User: The target is the autoproteolytic subunit of translesion error-prone DNA polymerase V, from Pseudomonadota.

Target sequence: MRWPVQAGFPSPAEDDQEPAIDLNALLVPHPEATFLLRVRGHSMTGAGIDDGDVLLVDKALTPSHGRIVIAVVDGEFTVKRLHLSGDGVRLEAANPDYAPIRFQDGQELQVWGVVTRVIKTL

Starting minibinder: QDSYELELFARANFKKYPEVSELLAAYKKEYPDSKVTKQEMAKAIMEVLETLFSSFSGDKGGLWDLKDR

Predicted starting complex, target first:
């Protein structure tokens, strides 16, 4: 990409060229394992995730207790908070109108990624 | 081969059919003998979304809507 030079303006130089913030480097540490999706629903409103928000999801992160995750339950995606304890695993909504999802032996939970950012359009 | 075709189908249709079950039903209408599972379709959607994000093409076709259950 050529750097544009207008009449009367100096050409770029090291001292005149501030480093641009690379939003991808700042927000996306694993670009090859990252994706975006848009939320349709209300199960996570207590965590600041509202209908229409965009989630940045990182598949390279190891999910841990308390993280908000994208999971597949019975072949469908959901967004929930992961609860890990000695007594087992459950997925919790951040909305009292939604019951936790509990798992028995033989039921599959697959965590497909950790939600690291919520992108809101004001 | 079959995985590649699944991803191409998902890429073309994921905005039209926002639930995995709907996208799978559309796929099986086109390929009635397919043994693709919901989990395989979900994985295909995920891989499409990763490719769209990593390429940063202006022609990506937008975001997938996750129905929050």
């Amino acid at each position: 990409m050529r750097w544009p030079v207008q009449a009367g303006f100096p050409s770029p130089a090291e001292d005149d060229q501030e480093p641009a913030i690379d939003l991808n480097a700042l927000l996306v540490p694993h670009p090859e394992a990252t994706f975006l999706l848009r939320v349709r629903g209300h199960s996570m409103t207590g965590a600041g995730i509202d209908d229409g928000d965009v989630l940045l999801v990182d598949k390279a992160l190891t999910p841990s207790h308390g993280r908000i995750v994208i999971a597949v339950v019975d072949g469908e995606f959901t967004v929930k908070r992961l609860h890990l304890s000695g007594d087992g695993v459950r997925l919790e909504a951040a909305n009292p109108d939604y019951a936790p999802i509990r798992f028995q032996d033989g039921q599959e939970l697959q965590v497909w990624g950790v939600v690291t950012r919520v992108i809101k359009t004001l | 081969q079959d995985s590649y075709e699944l991803e191409l189908f998902a890429r073309a249709n994921f905005k039209k059919y926002p639930e995995v079950s709907e996208l799978l039903a559309a796929y099986k209408k086109e390929y009635p003998d397919s043994k693709v599972t919901k989990q395989e379709m979900a994985k295909a959607i995920m891989e499409v979304l990763e490719t769209l994000f990593s390429s940063f093409s202006g022609d990506k076709g937008g975001l997938w809507d996750l129905k929050d259950r």

Every structure and effect on binding described here comes from computation rather than experiment.

The binder's Arg69, in a loop, only grazes the target's Glu76, Thr78, Lys80 and Tyr98. What does Arg69→Gln do?

Expert: Predicted binding is essentially unchanged, though the mutant's placement is uncertain. The starting design remains the running best.

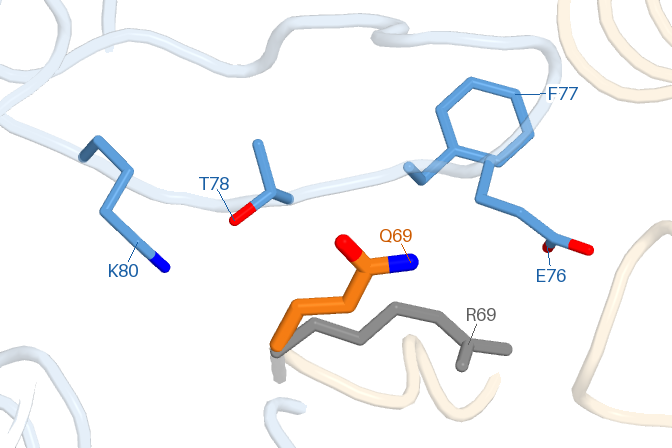
Arg69→Gln near the target's Glu76, Thr78 and Lys80, with the old side chain gray, the new one orange and target residues blue. Only one of the repeated predictions is pictured each time, with dashes for its possible hydrogen bonds; a bond that most other predictions lack is treated as absent in the text.

User: What about Leu66→Phe? This binder strand residue packs against the target's Leu37, Ile70, Phe77 and Thr78, with backbone hydrogen bonds to Arg38 and Arg40.

Expert: It is predicted to boost binding and becomes the running best. The ring keeps those contacts and adds the target's Arg38, Val39, Leu55 and Val79, probably filling a hydrophobic pocket more completely.

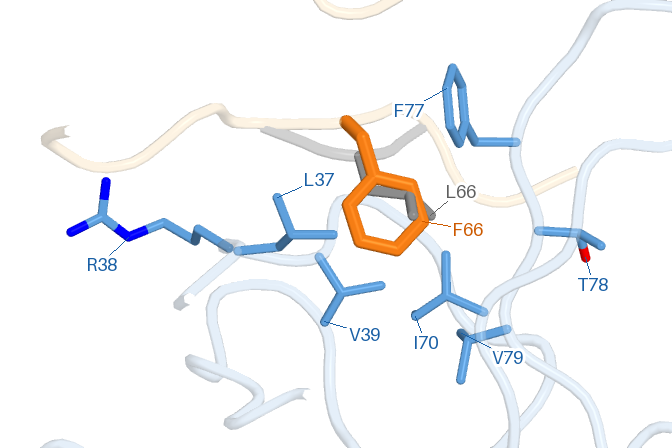
Leu66→Phe among the target's Leu37, Val39, Ile70, Phe77 and Val79.

User: Glu50, on the binder's third helix, forms a salt bridge with the target's Lys59. How does Glu50→Ile fare?

Expert: A large boost in binding is predicted, so this edit is carried forward too. Isoleucine gives up the bridge and settles against the target's Glu32, Ala33 and Phe35. Nonpolar packing seems worth more here than the charge pair.

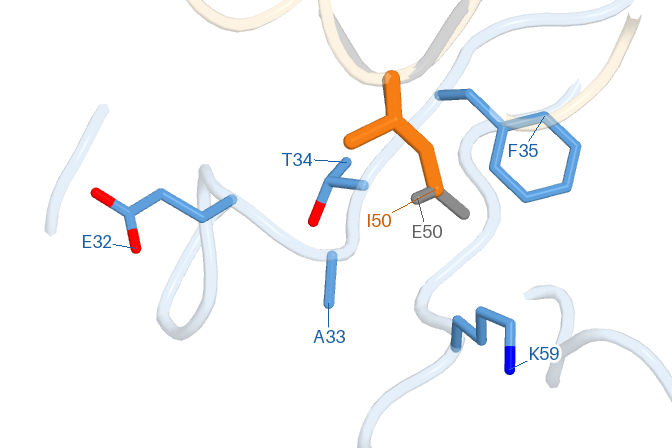
Glu50→Ile by the target's Glu32, Phe35 and Lys59, with the old binder overlaid on the new pose.

User: And Arg69→Leu, where the binder's arginine still just brushes the target around Thr78?

Expert: That is predicted to diminish binding sharply. Leucine rests on the target's Thr78 and makes a backbone hydrogen bond to Lys80. The binder's Phe53 and Leu63 lose some packing, but the contacts don't explain so large a drop.

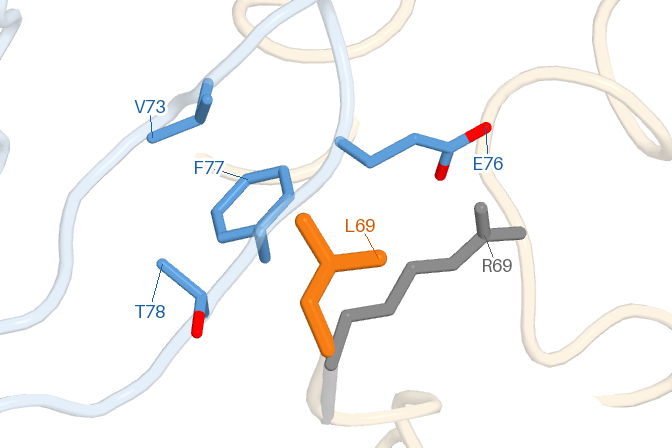
Arg69→Leu near the target's Glu76, Phe77 and Thr78.

User: The binder's loop residue Glu19 lies at the edge of the target's Glu76, a like charge. What happens with Glu19→Lys?

Expert: Predicted binding is greatly diminished. Although the charges look complementary, the mutant has no reliable docked position, leaving the cause unclear.

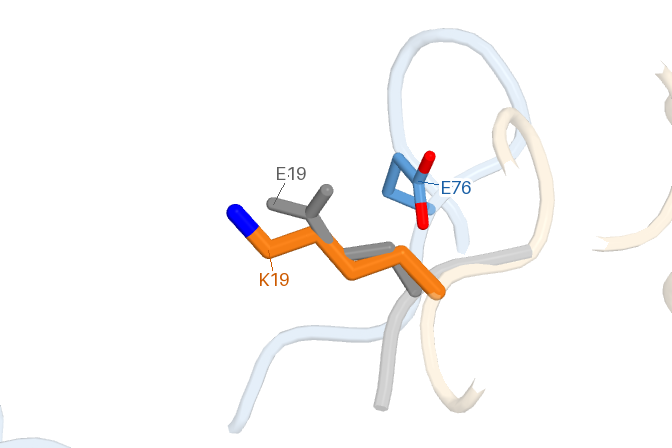
Glu19→Lys near the target's Glu76, overlaid on the earlier pose.

User: Take Glu19→Lys/Leu63→Tyr. Besides Glu19's glancing contact, this replaces a binder loop leucine lying against the target's Leu36, Leu37, Arg38 and Val54.

Expert: The pair is also predicted to diminish binding greatly, again with uncertain placement. The lysine alone does similar harm, so this says little about tyrosine.

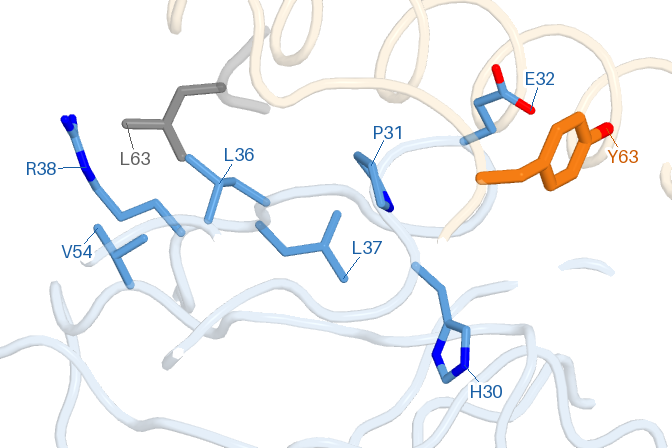
Leu63→Tyr by the target's Leu36, Leu37, Arg38 and Val54, overlaid on the earlier pose.

User: Phe53, on the binder's third helix, covers the target's Val28, Thr34, Phe35, Leu36 and Leu56. What does Phe53→Lys give?

Expert: Binding is predicted to diminish. Lysine holds no lasting contact, probably because a charged side chain suits this largely hydrophobic patch poorly.

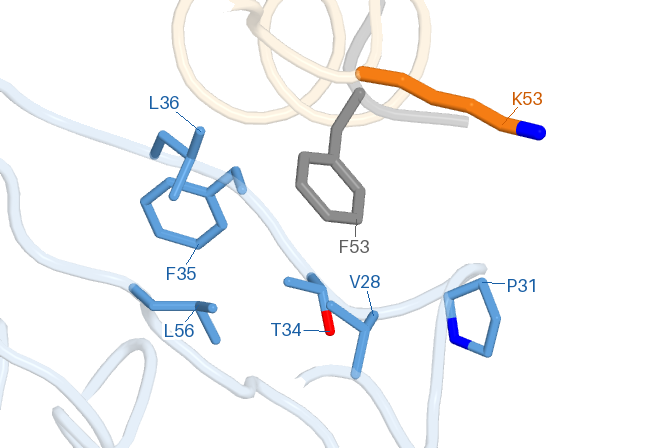
Phe53→Lys beside the target's Val28, Phe35, Leu36 and Leu56.

User: How about Glu19→Pro, at the binder position that skims the target's Glu76?

Expert: The prediction is greatly diminished binding. Proline skims Glu76 too, while the binder's neighboring Val20 loses its packing on the target's Gly75. Proline may constrain the loop unfavorably, though that cannot explain the lysine result.

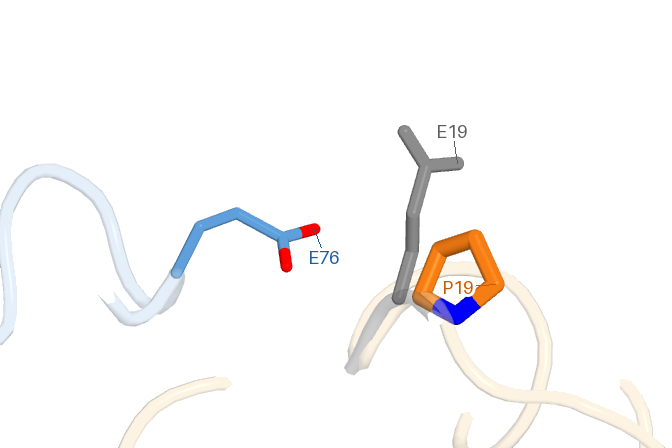
Glu19→Pro near the target's Glu76.

User: The binder's Phe66 now sits among the target's Leu37, Val39, Phe77 and Val79. What of Phe66→Trp?

Expert: It is predicted to diminish binding severely, and no dependable pose emerges. A pocket that favors phenylalanine over leucine may lack room for tryptophan.

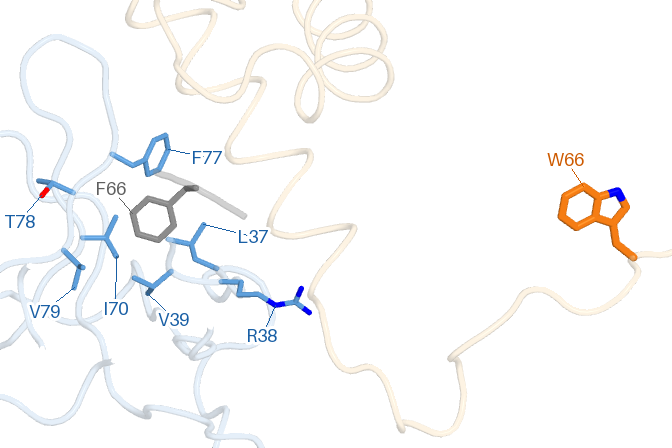
Phe66→Trp among the target's Leu37, Val39, Ile70 and Phe77, overlaid on the earlier pose.

User: And Ile50→Arg, replacing the binder residue that meets the target's Glu32, Ala33 and Phe35?

Expert: Predicted binding diminishes. Arginine still touches Glu32 and Ala33 and hydrogen-bonds to the Glu32 backbone, but leaves Phe35. Glutamate also misses that ring, suggesting that hydrophobic contact with it is isoleucine's advantage.

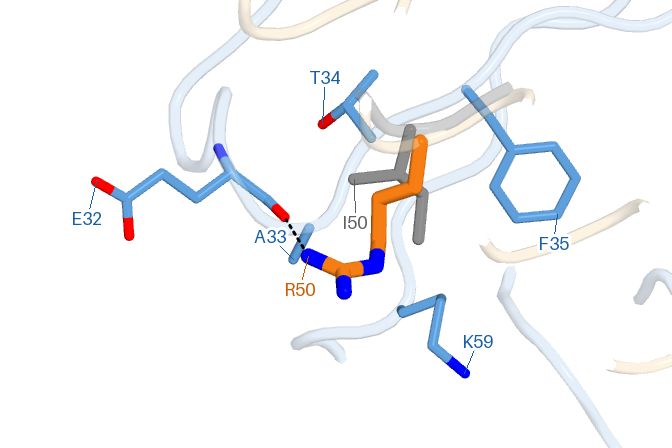
Ile50→Arg by the target's Glu32, Ala33 and Phe35.

User: The binder's loop residue Asp68 hydrogen-bonds to the target's Arg40, Ser43, Thr78 and Val79 and forms a salt bridge with Lys80. What does Asp68→Thr do?

Expert: Binding is predicted to diminish steeply, and the pose becomes uncertain. Uncharged threonine cannot form the salt bridge and probably cannot sustain the surrounding network.

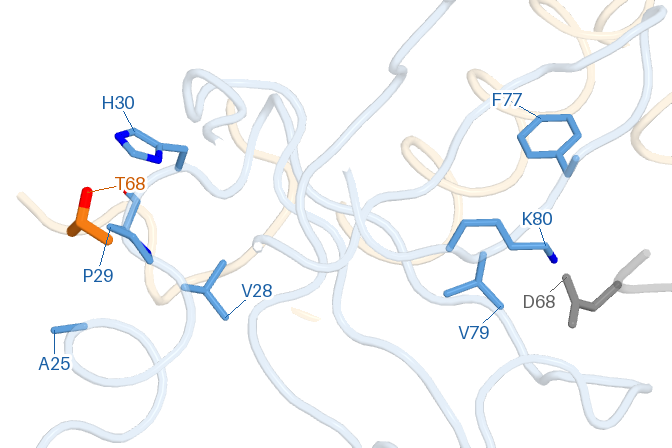
Asp68→Thr with the target's Phe77, Val79 and Lys80, overlaid on the earlier pose.

User: What about Glu19→Lys/Arg69→Gln? Both original binder residues only graze the target near Glu76.

Expert: Predicted binding holds level, so the running best stays. Lysine packs against the target's Glu76, and glutamine makes a backbone hydrogen bond to Lys80. These contacts don't explain why the lysine is tolerated here but costly alone.

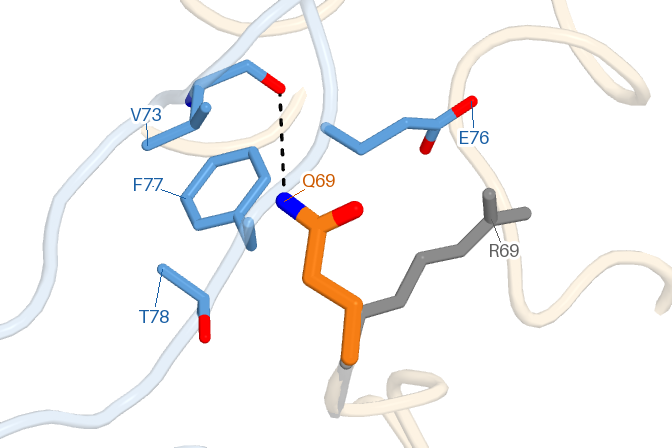
Arg69→Gln near the target's Glu76, Phe77 and Thr78.

User: Asp65, on the binder's strand, lies against the target's Arg38 and Arg40, with a salt bridge to Arg38. How does Asp65→Glu fare?

Expert: It is predicted to diminish binding greatly. Glutamate touches both arginines but loses the bridge, so the extra methylene probably misplaces the charge.

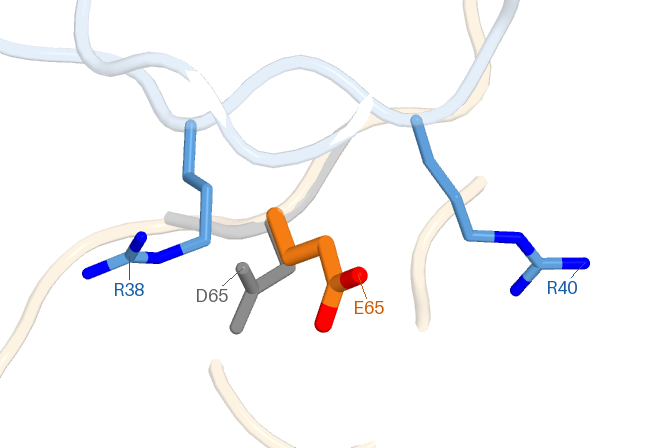
Asp65→Glu beside the target's Arg38 and Arg40.

User: Consider Pro18→Ser/Leu63→Tyr. The binder's loop residue Pro18 has no consistent target contact, while Leu63 rests on the target's Leu36, Leu37, Arg38 and Val54.

Expert: Together they are predicted to boost binding, giving a new running best. Serine packs against and hydrogen-bonds to the target's Arg40, while tyrosine keeps leucine's contacts and adds a hydrogen bond to Arg38. Either hydroxyl could be helping, since neither edit appears alone.

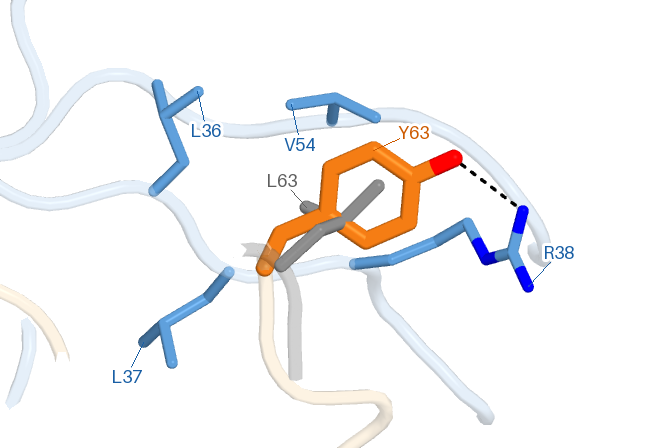
Leu63→Tyr against the target's Leu36, Leu37, Arg38 and Val54.

User: The binder's Phe53 now touches the target's Val28, Pro31, Thr34 and Leu36. What happens with Phe53→Ile?

Expert: Little change in binding is predicted, and phenylalanine stays. Isoleucine retains only Thr34 and Leu36, while the binder's Ile50 picks up the target's Glu32 and Ala33. Given the lysine result, hydrophobicity seems to matter more than a ring.

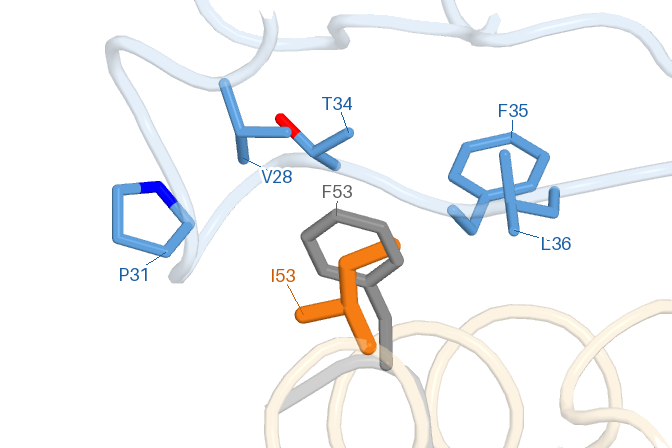
Phe53→Ile beside the target's Val28, Pro31, Thr34 and Leu36.

User: And Lys38→Ala/Asp65→Lys? The binder's Lys38, on the third helix, hydrogen-bonds to the target's Asp74 backbone, touches Gly75 and forms a salt bridge with Glu76. Asp65 pairs with the target's Arg38.

Expert: Predicted binding diminishes heavily. Alanine keeps only Gly75, and the new lysine puts a positive charge against the target's Arg38 and Arg40. Losing both salt bridges is a likely cause, though each edit's share is unknown.

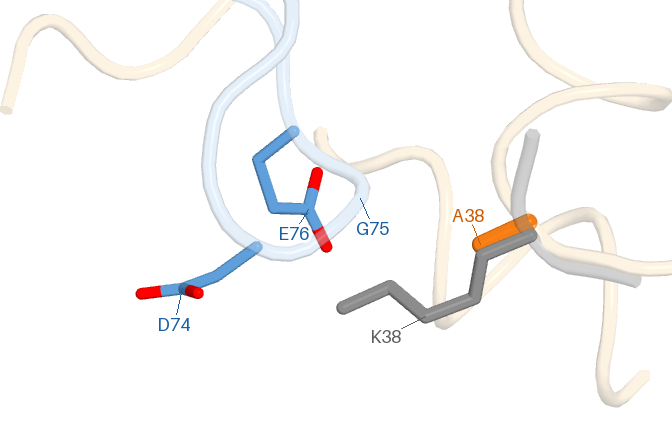
Lys38→Ala by the target's Asp74, Gly75 and Glu76.

User: What does Arg69→Ala do, with the binder's arginine lightly touching the target's Ser43, Thr78, Lys80 and Tyr98?

Expert: Predicted binding is about the same, and the edit is not kept. Alanine makes only faint contact with the target's Phe77, Thr78 and Lys80. The arginine appears dispensable, although leucine shows that not every replacement is tolerated.

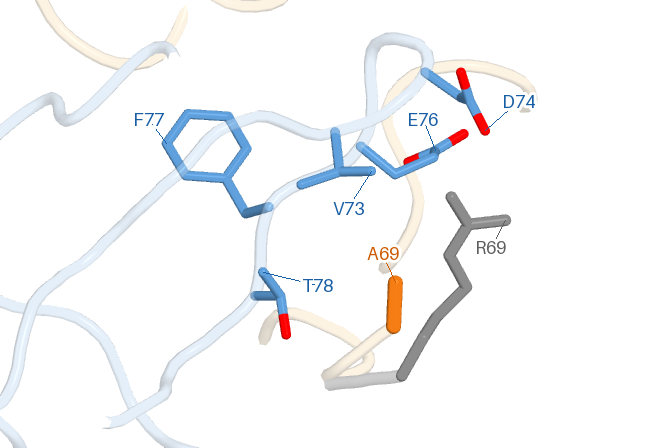
Arg69→Ala near the target's Glu76, Phe77 and Thr78.

User: Lys43, on the binder's third helix, leans on the target's Trp112. What about Lys43→Ala?

Expert: It leaves predicted binding much as it is, so the running best stands. Alanine still reaches Trp112, suggesting that lysine's length and charge add little.

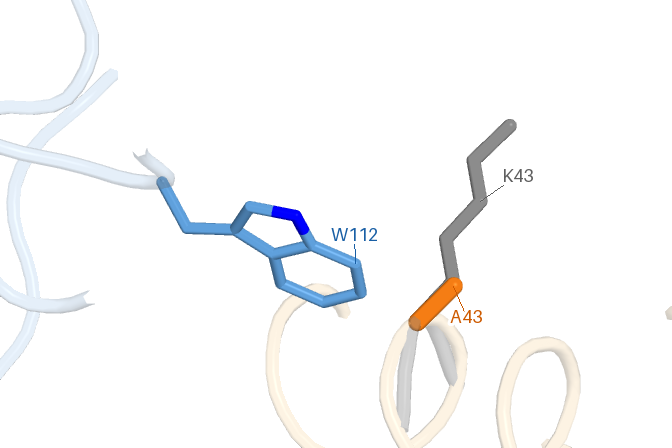
Lys43→Ala beside the target's Trp112.

User: Which design is best overall, and what does this target want?

Expert: The best carries Pro18→Ser/Glu50→Ile/Leu63→Tyr/Leu66→Phe. It has a confidently modelled interface and is predicted to bind far better than the start.

Its sequence: QDSYELELFARANFKKYSEVSELLAAYKKEYPDSKVTKQEMAKAIMEVLITLFSSFSGDKGGYWDFKDR

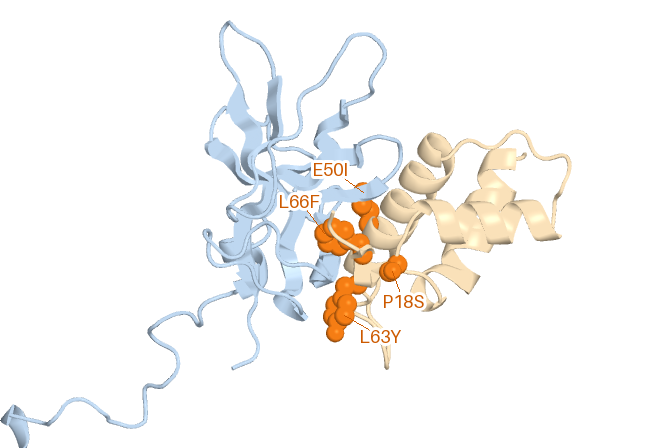
The final complex, with the target pale blue, the binder pale orange and side chains that differ from the start as orange spheres.

The predictions favor a binder strand whose Trp64 and Phe66 pair through their backbones with the target's Arg38 and Arg40, with phenylalanine at 66 preferred to both leucine and tryptophan. On the binder's helix, they favor isoleucine at 50 against the target's Phe35, and phenylalanine or isoleucine at 53 against Leu36.

Around this core, they favor the binder's Asp65 facing the target's Arg38, Asp68 facing Lys80, and Ser18 and Tyr63 together hydrogen-bonding to the target's arginines. The binder's Lys38 may be worth keeping for the target's Glu76, while positions 43 and 69 each tolerate alanine.

In the binder, the predictions argue against charged residues at 50 or 53, even a conservative change at 65, threonine at 68, leucine at 69, and proline or lysine as a lone edit at 19.